User: The target is a bacterial polymerase nucleotidyl transferase domain-containing protein.

Target sequence: MPQKVQSLLLQYLKEVRKIYGSHLKSVILYGSYARGDYTKDSDIDIMILVDLPDEKLDSYLDSLSELGFQYNVEHDIWIMPIVKNIEHFQYWVSAYPFYRNVHKEGVTLYETA

Starting nanobody: EVKLVESGGGLVQPGGSLRLSCAASGRDFSKLDMGWYRQTPGKQRDLVAGISRKGNIYYGDSVKGRFTISRDNTKNTVYLQMNSLKPEDTAVYYCAAYGPDYETGGFYRYWGQGTQVTVSS

Here is the predicted structure of the unmutated complex.
């Protein structure tokens, strides 16, 4: 992963932690950046795992959208998050193919102790 | 899904002006962040300008001071006013839209089909 992208992801993650606070449990990089087969046009795919139920997520997604647009236009990159409840992810990770792929190929960028 | 239709491209002399339009449909336009990108053959798309749903505006360095992005939420349209055009501005110009997908917890991104701008004597 290019050093510029790594530095931008670290800055982005600090802002994500401000948005979700103690609700933020884990952030996982997946897709081509996690596998190492990315191109200049590749999305930066991340999964954000939180301890919030689905009905609480909408206003947080609005804040995340504003942050993402700022980074994407200012740095000509494309961060594409997906936010899921952590217990739901953990429960289905062995059965749901998308979650299994994220777990298998993913690189943990943030995790609570 | 979002449908984006660009118009207003064409052939213009150096120093001239063009106004591009991008009409959006399929989702609540007031919830969309919008952008203009351009691509020359053999190169990746570059940001030209962006405008958020709250009206925050961003420009690429090569167009700052010459291009103006705006939006009209009553017409579901984003505009790019291009002044003082140079041969280097020759490209296909693409409209883009972004926003959260509340059903999946992810985000969507849509592209228009593009409109050609050619700056030549």
């Amino acid at each position: 992963m290019p050093q510029k992208v790594q530095s931008l992801l670290l800055q982005y993650l600090k802002e994500v932690r401000k948005i979700y606070g103690s609700h933020l449990k884990s952030v996982i990089l997946y897709g081509s950046y996690a596998r190492g087969d990315y191109t200049k046009d590749s999305d930066i795919d991340i999964m954000i795992l939180v301890d919030l139920p689905d009905e609480k997520l909408d206003s947080y997604l609005d804040s995340l959208s504003e942050l993402g647009f700022q980074y994407n236009v200012e740095h000509d990159i494309w961060i594409m998050p997906i936010v899921k409840n952590i217990e739901h992810f953990q429960y289905w990770v062995s059965a749901y193919p998308f979650y299994r792929n994220v777990h298998k190929e993913g690189v943990t960028l943030y995790e609570t102790a | 899904e979002v449908k984006l239709v660009e118009s207003g491209g064409g052939l213009v002399q150096p120093g001239g002006s063009l106004r591009l339009s991008c009409a959006a449909s399929g989702r609540d336009f007031s919830k969309l962040d919008m952008g203009w990108y351009r691509q020359t053959p053999g190169k990746q798309r570059d940001l030209v300008a962006g405008i958020s749903r709250k009206g925050n505006i961003y420009y690429g360095d090569s167009v700052k001071g010459r291009f103006t992005i705006s939006r009209d939420n009553t017409k579901n349209t984003v505009y790019l006013q291009m002044n003082s055009l140079k041969p280097e501005d020759t490209a296909v110009y693409y409209c883009a839209a972004y926003g959260p997908d509340y059903e999946t917890g992810g985000f969507y991104r849509y592209w228009g089909q593009g409109t050609q701008v050619t700056v030549s004597s």

Reply: All structures and outcomes here are computed predictions about the interface, not measurements.

User: Numbering each chain sequentially, what does N to S at position 56 of the binder do?

Reply: The predicted effect is neutral. Neither side chain at this CDR2 position keeps a steady contact with the target, so the starting design remains the running best.

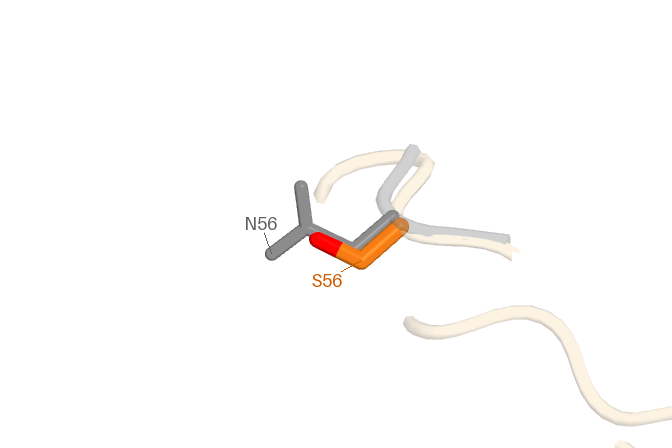
N to S at position 56, with the old side chain gray and the new one orange; target residues, blue in close-ups, are too distant to appear. Each close-up shows one of several predicted models, with close polar atoms joined by dashes; the discussion ignores those that don't recur across predictions.

User: What about D to N at position 33, in CDR1?

Reply: The predicted effect is strongly positive, and this variant becomes the running best. N33 still rests against target F69 and adds a hydrogen bond to target S65. Nearby, binder K31 gains a salt bridge to target D62 and binder S52 a hydrogen bond to target E66, though binder R53 and K54 each lose a polar link. Removing a negative charge beside this acidic helix probably helps, as does the amide's ability to donate hydrogen bonds.

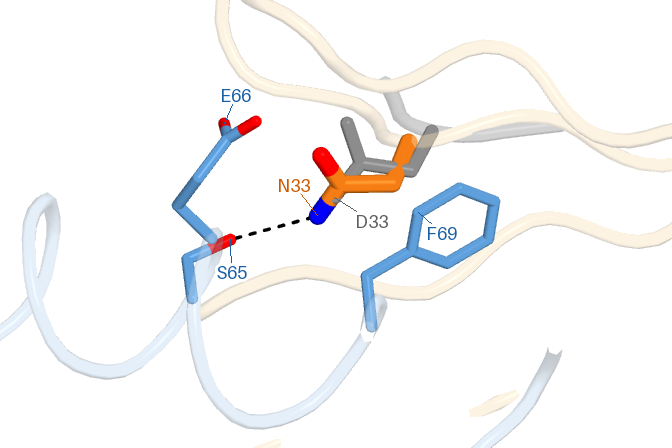
D to N at position 33, with target S65, E66 and F69.

User: And G to P at position 99, in CDR3?

Reply: This has a large negative predicted effect. Glycine's faint contact with target S65 disappears, binder Y98 loses target S65 and G68, and binder K31 loses its salt bridge. Proline may impose a backbone shape that fits the loop poorly, so G99 stays.

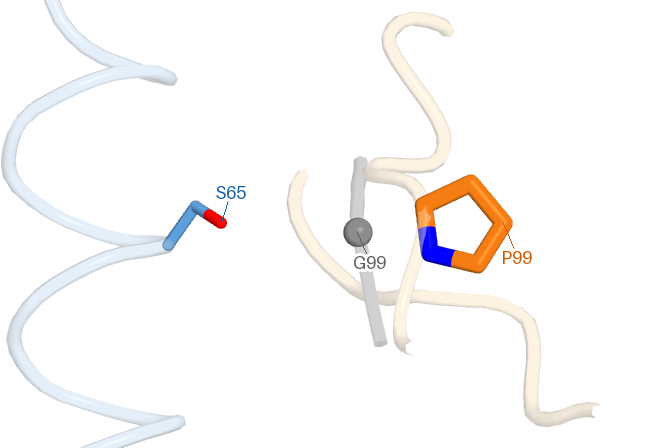
G to P at position 99, beside target S65.

User: How does T to S at position 104 fare?

Reply: The prediction is essentially unchanged, and T104 is kept. Either CDR3 residue makes a backbone hydrogen bond to target K84, suggesting that threonine's methyl group adds little.

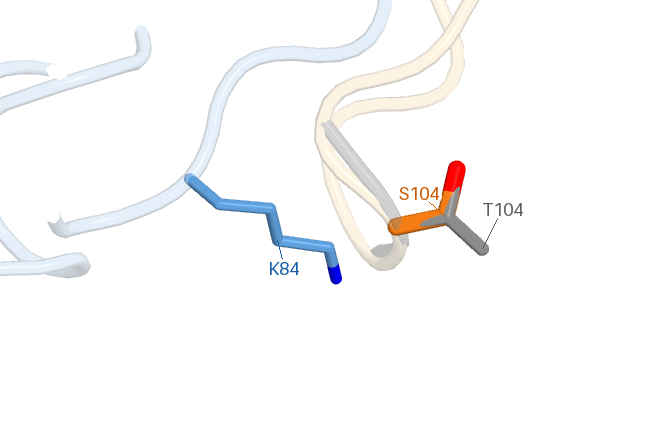
T to S at position 104, with target K84.

User: What happens with G to F at position 50, in CDR2?

Reply: Its predicted effect is negative. Glycine only grazes target F69, whereas the ring lies against both F69 and V73. However, binder Y58 loses target F69, and binder S52 loses its hydrogen bond to target E66. The added bulk seems to displace useful neighbours, and glycine stays.

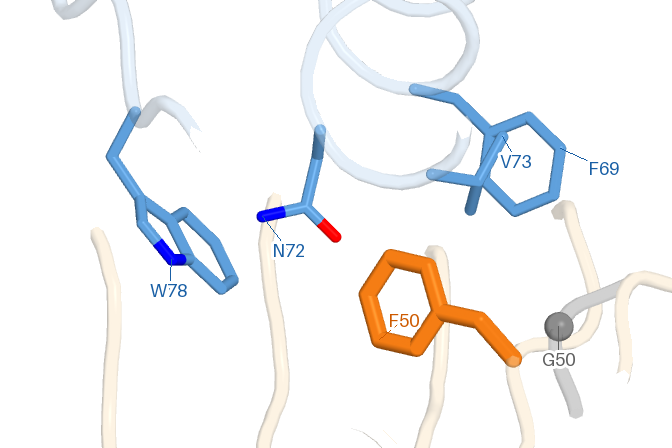
G to F at position 50, with target F69, N72, V73 and W78.

User: And K to E at position 54, also in CDR2?

Reply: The predicted effect is neutral, so K54 remains. Both side chains touch target E66, and glutamate brings like charges together. A new salt bridge between binder R53 and target D62 may compensate, or charge here may simply matter little.

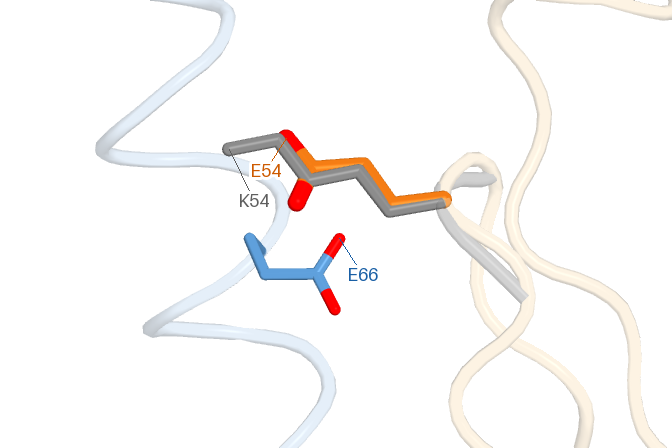
K to E at position 54, next to target E66.

User: What does P to W at position 100 do?

Reply: The predicted effect is negative, and proline is retained. Tryptophan trades this CDR3 position's contact with target S65 for L61 and V83, while binder Y98 loses target S65 and binder Y102 loses target L61. Despite gains elsewhere, the large ring may disturb how the loop sits.

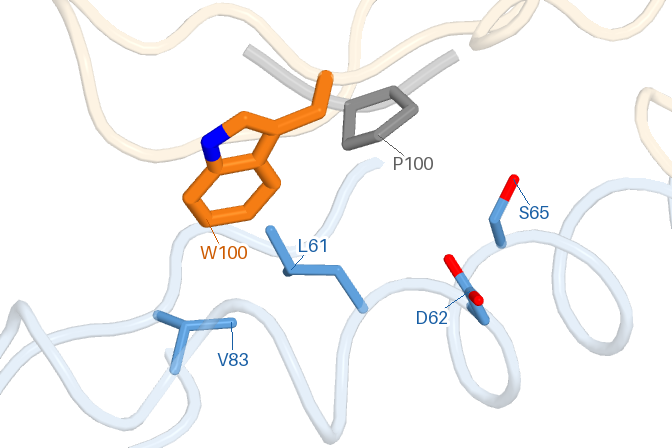
P to W at position 100, with target L61, D62, S65 and V83.

User: How about Y to H at position 98, in the same loop?

Reply: Little changes in the predicted outcome, so Y98 stays. Histidine keeps target S65, F69 and W78 but gives up G68, M80 and a hydrogen bond to the I79 backbone. The smaller ring may suffice, perhaps helped by a new hydrogen bond from binder Y37 to target N72.

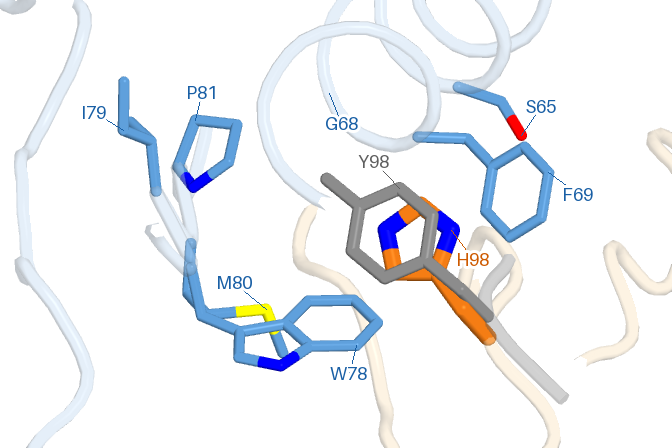
Y to H at position 98, with target residues including S65, F69, W78 and I79.

User: And Y to N at position 108?

Reply: This replacement is predicted to be neutral and is not carried forward. Either CDR3 residue only brushes target M80. Binder Y98 and P100 lose contact with target S65, at no evident cost.

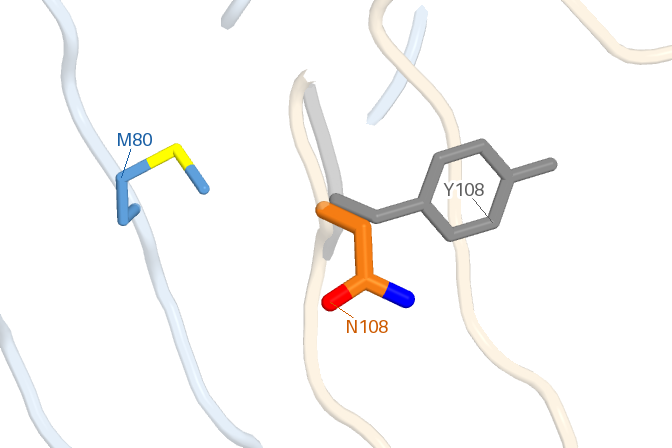
Y to N at position 108, near target M80.

User: What about Y to L at position 58, in CDR2?

Reply: The predicted effect is negative, so tyrosine stays. Leucine reaches the same target residues, F69, V73 and E74, so its own contacts do not explain the drop. Binder Y98 loses target S65 and F69, hinting that the broad ring at 58 supports the surrounding fit.

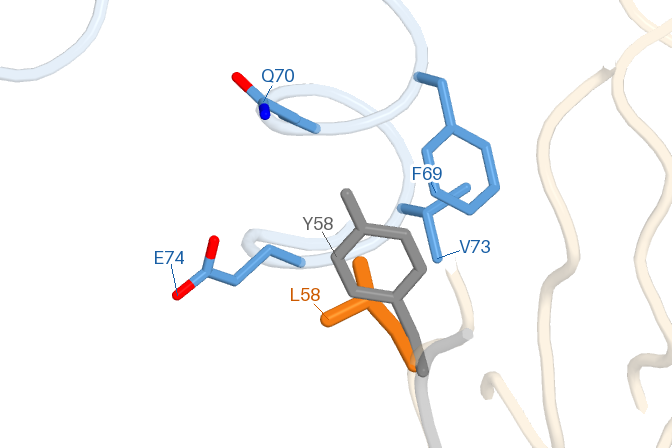
Y to L at position 58, with target F69, Q70, V73 and E74.

User: How does G to A at position 106, in CDR3, fare?

Reply: The predicted effect is positive, and A106 joins N33 in the running best. Glycine only skims target P81 and I82, while alanine settles against I82. A small side chain plausibly fills space beside this hydrophobic strand residue. Binder R53 also gains a salt bridge to target D62.

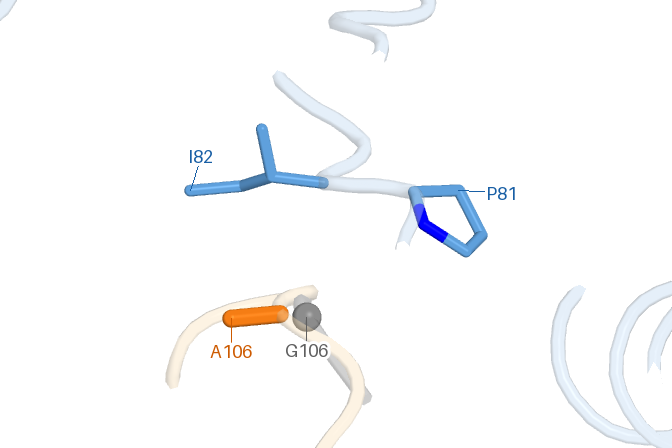
G to A at position 106, with target P81 and I82.

User: And G to L at position 50?

Reply: The effect is negative in the prediction, and G50 remains. Leucine extends glycine's slight touch on target F69 into contact with F69, N72 and V73. But binder L47 loses target V73, and binder S52 and N56 lose the hydrogen bonds they make to target E66 in the running best. As with phenylalanine, crowding is the likely cause.

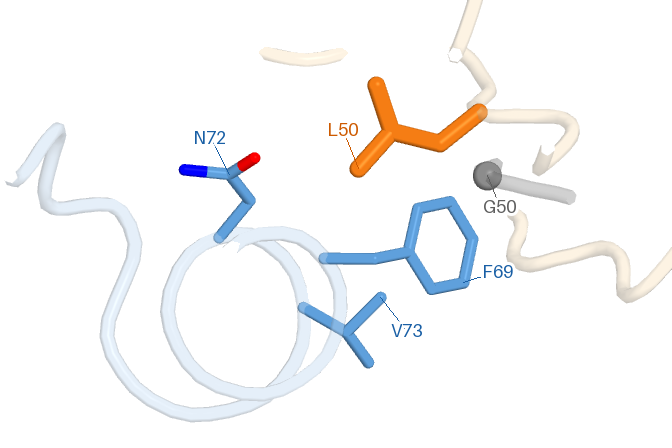
G to L at position 50, with target F69, N72 and V73.

User: What does K to R at position 54 do?

Reply: It has no appreciable predicted effect, so lysine stays. Arginine keeps the contact with target E66 and adds a salt bridge, which apparently contributes little.

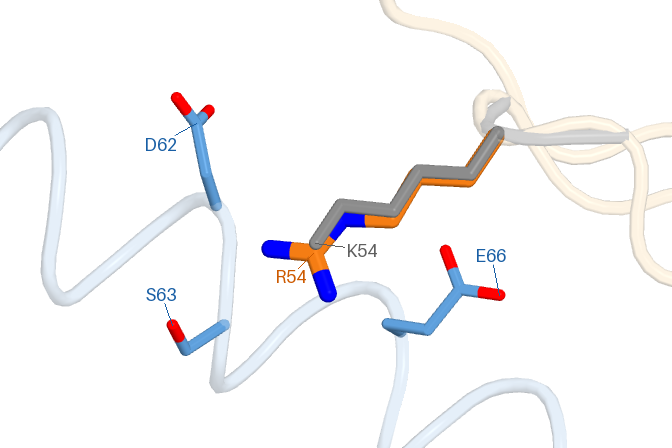
K to R at position 54, with target D62, S63 and E66.

User: How about R to Y at position 109, in CDR3?

Reply: The predicted effect is neutral, and R109 is kept. Both residues lie against target W78 and M80. Tyrosine swaps a salt bridge with target D43 for a hydrogen bond to target N72, seemingly an even trade.

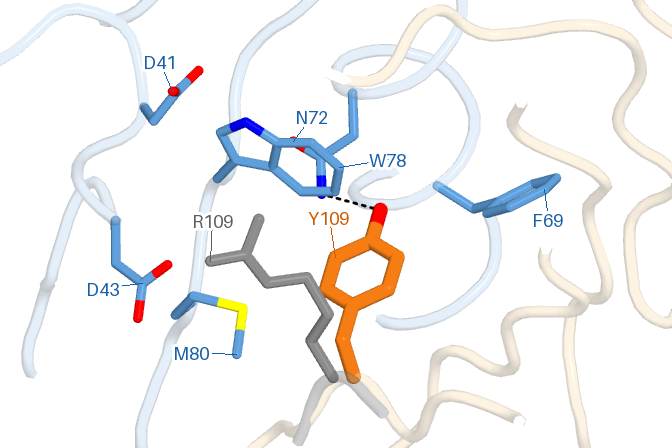
R to Y at position 109, with target residues including D43, N72, W78 and M80.

User: And K to L at position 54?

Reply: The prediction stays level, and the running best stands. Leucine touches target E66 as lysine does. With acidic, basic and nonpolar residues faring alike, this position appears insensitive to charge.

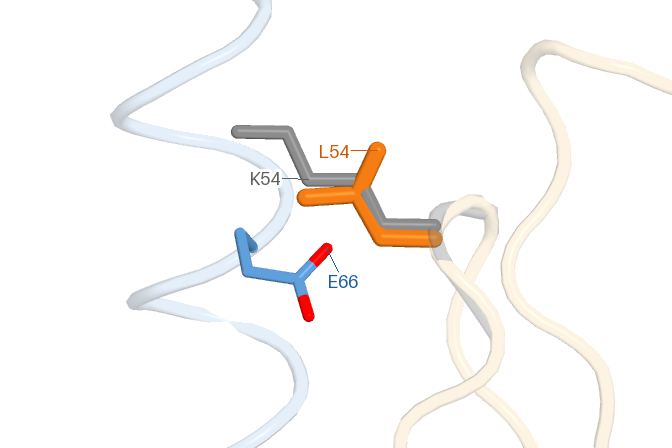
K to L at position 54, beside target E66.

User: What happens with A to S at position 106?

Reply: This variant has a neutral predicted effect, so alanine stays. Serine preserves the contact with target I82, suggesting that a small side chain serves with or without a hydroxyl.

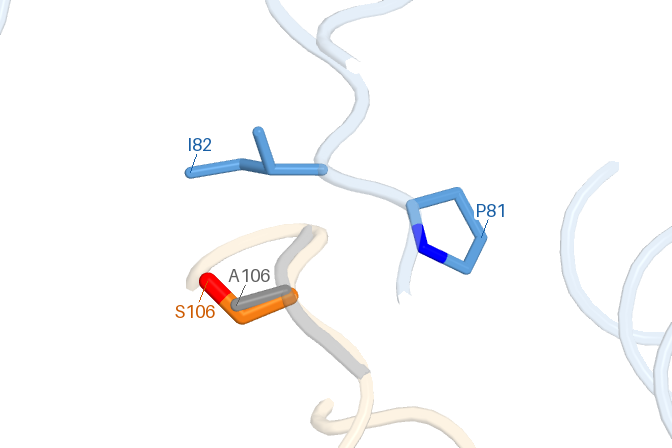
A to S at position 106, with target P81 and I82.

User: What about N to L at position 33?

Reply: The predicted effect is strongly negative, and N33 is retained. Leucine touches target S65, E66 and F69 but cannot make asparagine's hydrogen bond to S65, and binder N56 loses its bond to target E66. Being uncharged is apparently not enough: the site seems to need a polar group too.

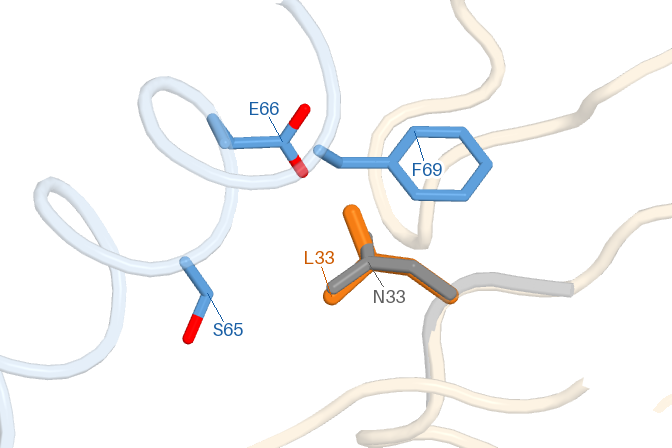
N to L at position 33, with target S65, E66 and F69.

User: And G to Y at position 105, in CDR3?

Reply: The predicted effect is neutral, leaving G105 in place. Tyrosine keeps the backbone hydrogen bond to target V83, adds one to the target D54 backbone, and leans on target L57, L61 and V83. Losses may cancel these gains, as binder T104 gives up its bond to target K84 and binder Y102 its packing against target D62.

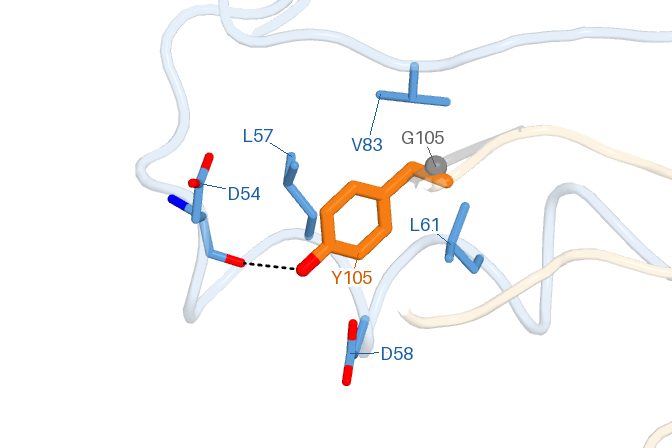
G to Y at position 105, with target D54, L57, D58, L61 and V83.

User: Which design comes out best, and what does this target want from a binder?

Reply: The best carries D to N at position 33 and G to A at position 106, with a large positive predicted effect over the start and a confidently modelled interface.

Final sequence: EVKLVESGGGLVQPGGSLRLSCAASGRDFSKLNMGWYRQTPGKQRDLVAGISRKGNIYYGDSVKGRFTISRDNTKNTVYLQMNSLKPEDTAVYYCAAYGPDYETGAFYRYWGQGTQVTVSS

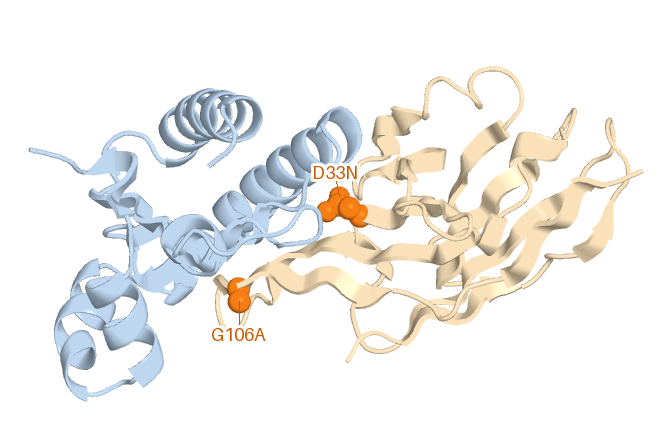
The final complex, with the target pale blue, the binder pale orange and the replaced side chains, N33 and A106, as orange spheres.

The predictions favor a neutral hydrogen-bonding residue at binder position 33, facing target S65 and F69, where asparagine far outdoes aspartate or leucine. Along that acidic helix, binder K31 and R53 pair with target D62, while binder S52 and N56 hydrogen-bond to target E66. At binder position 58, tyrosine is preferred to leucine against target F69 and V73.

In CDR3, they favor alanine or serine at 106 against target I82, flanked by backbone hydrogen bonds from binder G105 and F107 to target V83 and P81. Binder Y98 and R109 cover target W78 and M80, though histidine at 98 or tyrosine at 109 does about as well. Binder positions 54, 56, 104, 105 and 108 also tolerate the replacements tried.

They disfavor bulk at binder position 50, proline at 99 and tryptophan at 100. Extra contacts seem to help only when the neighbouring residues can keep their overall fit.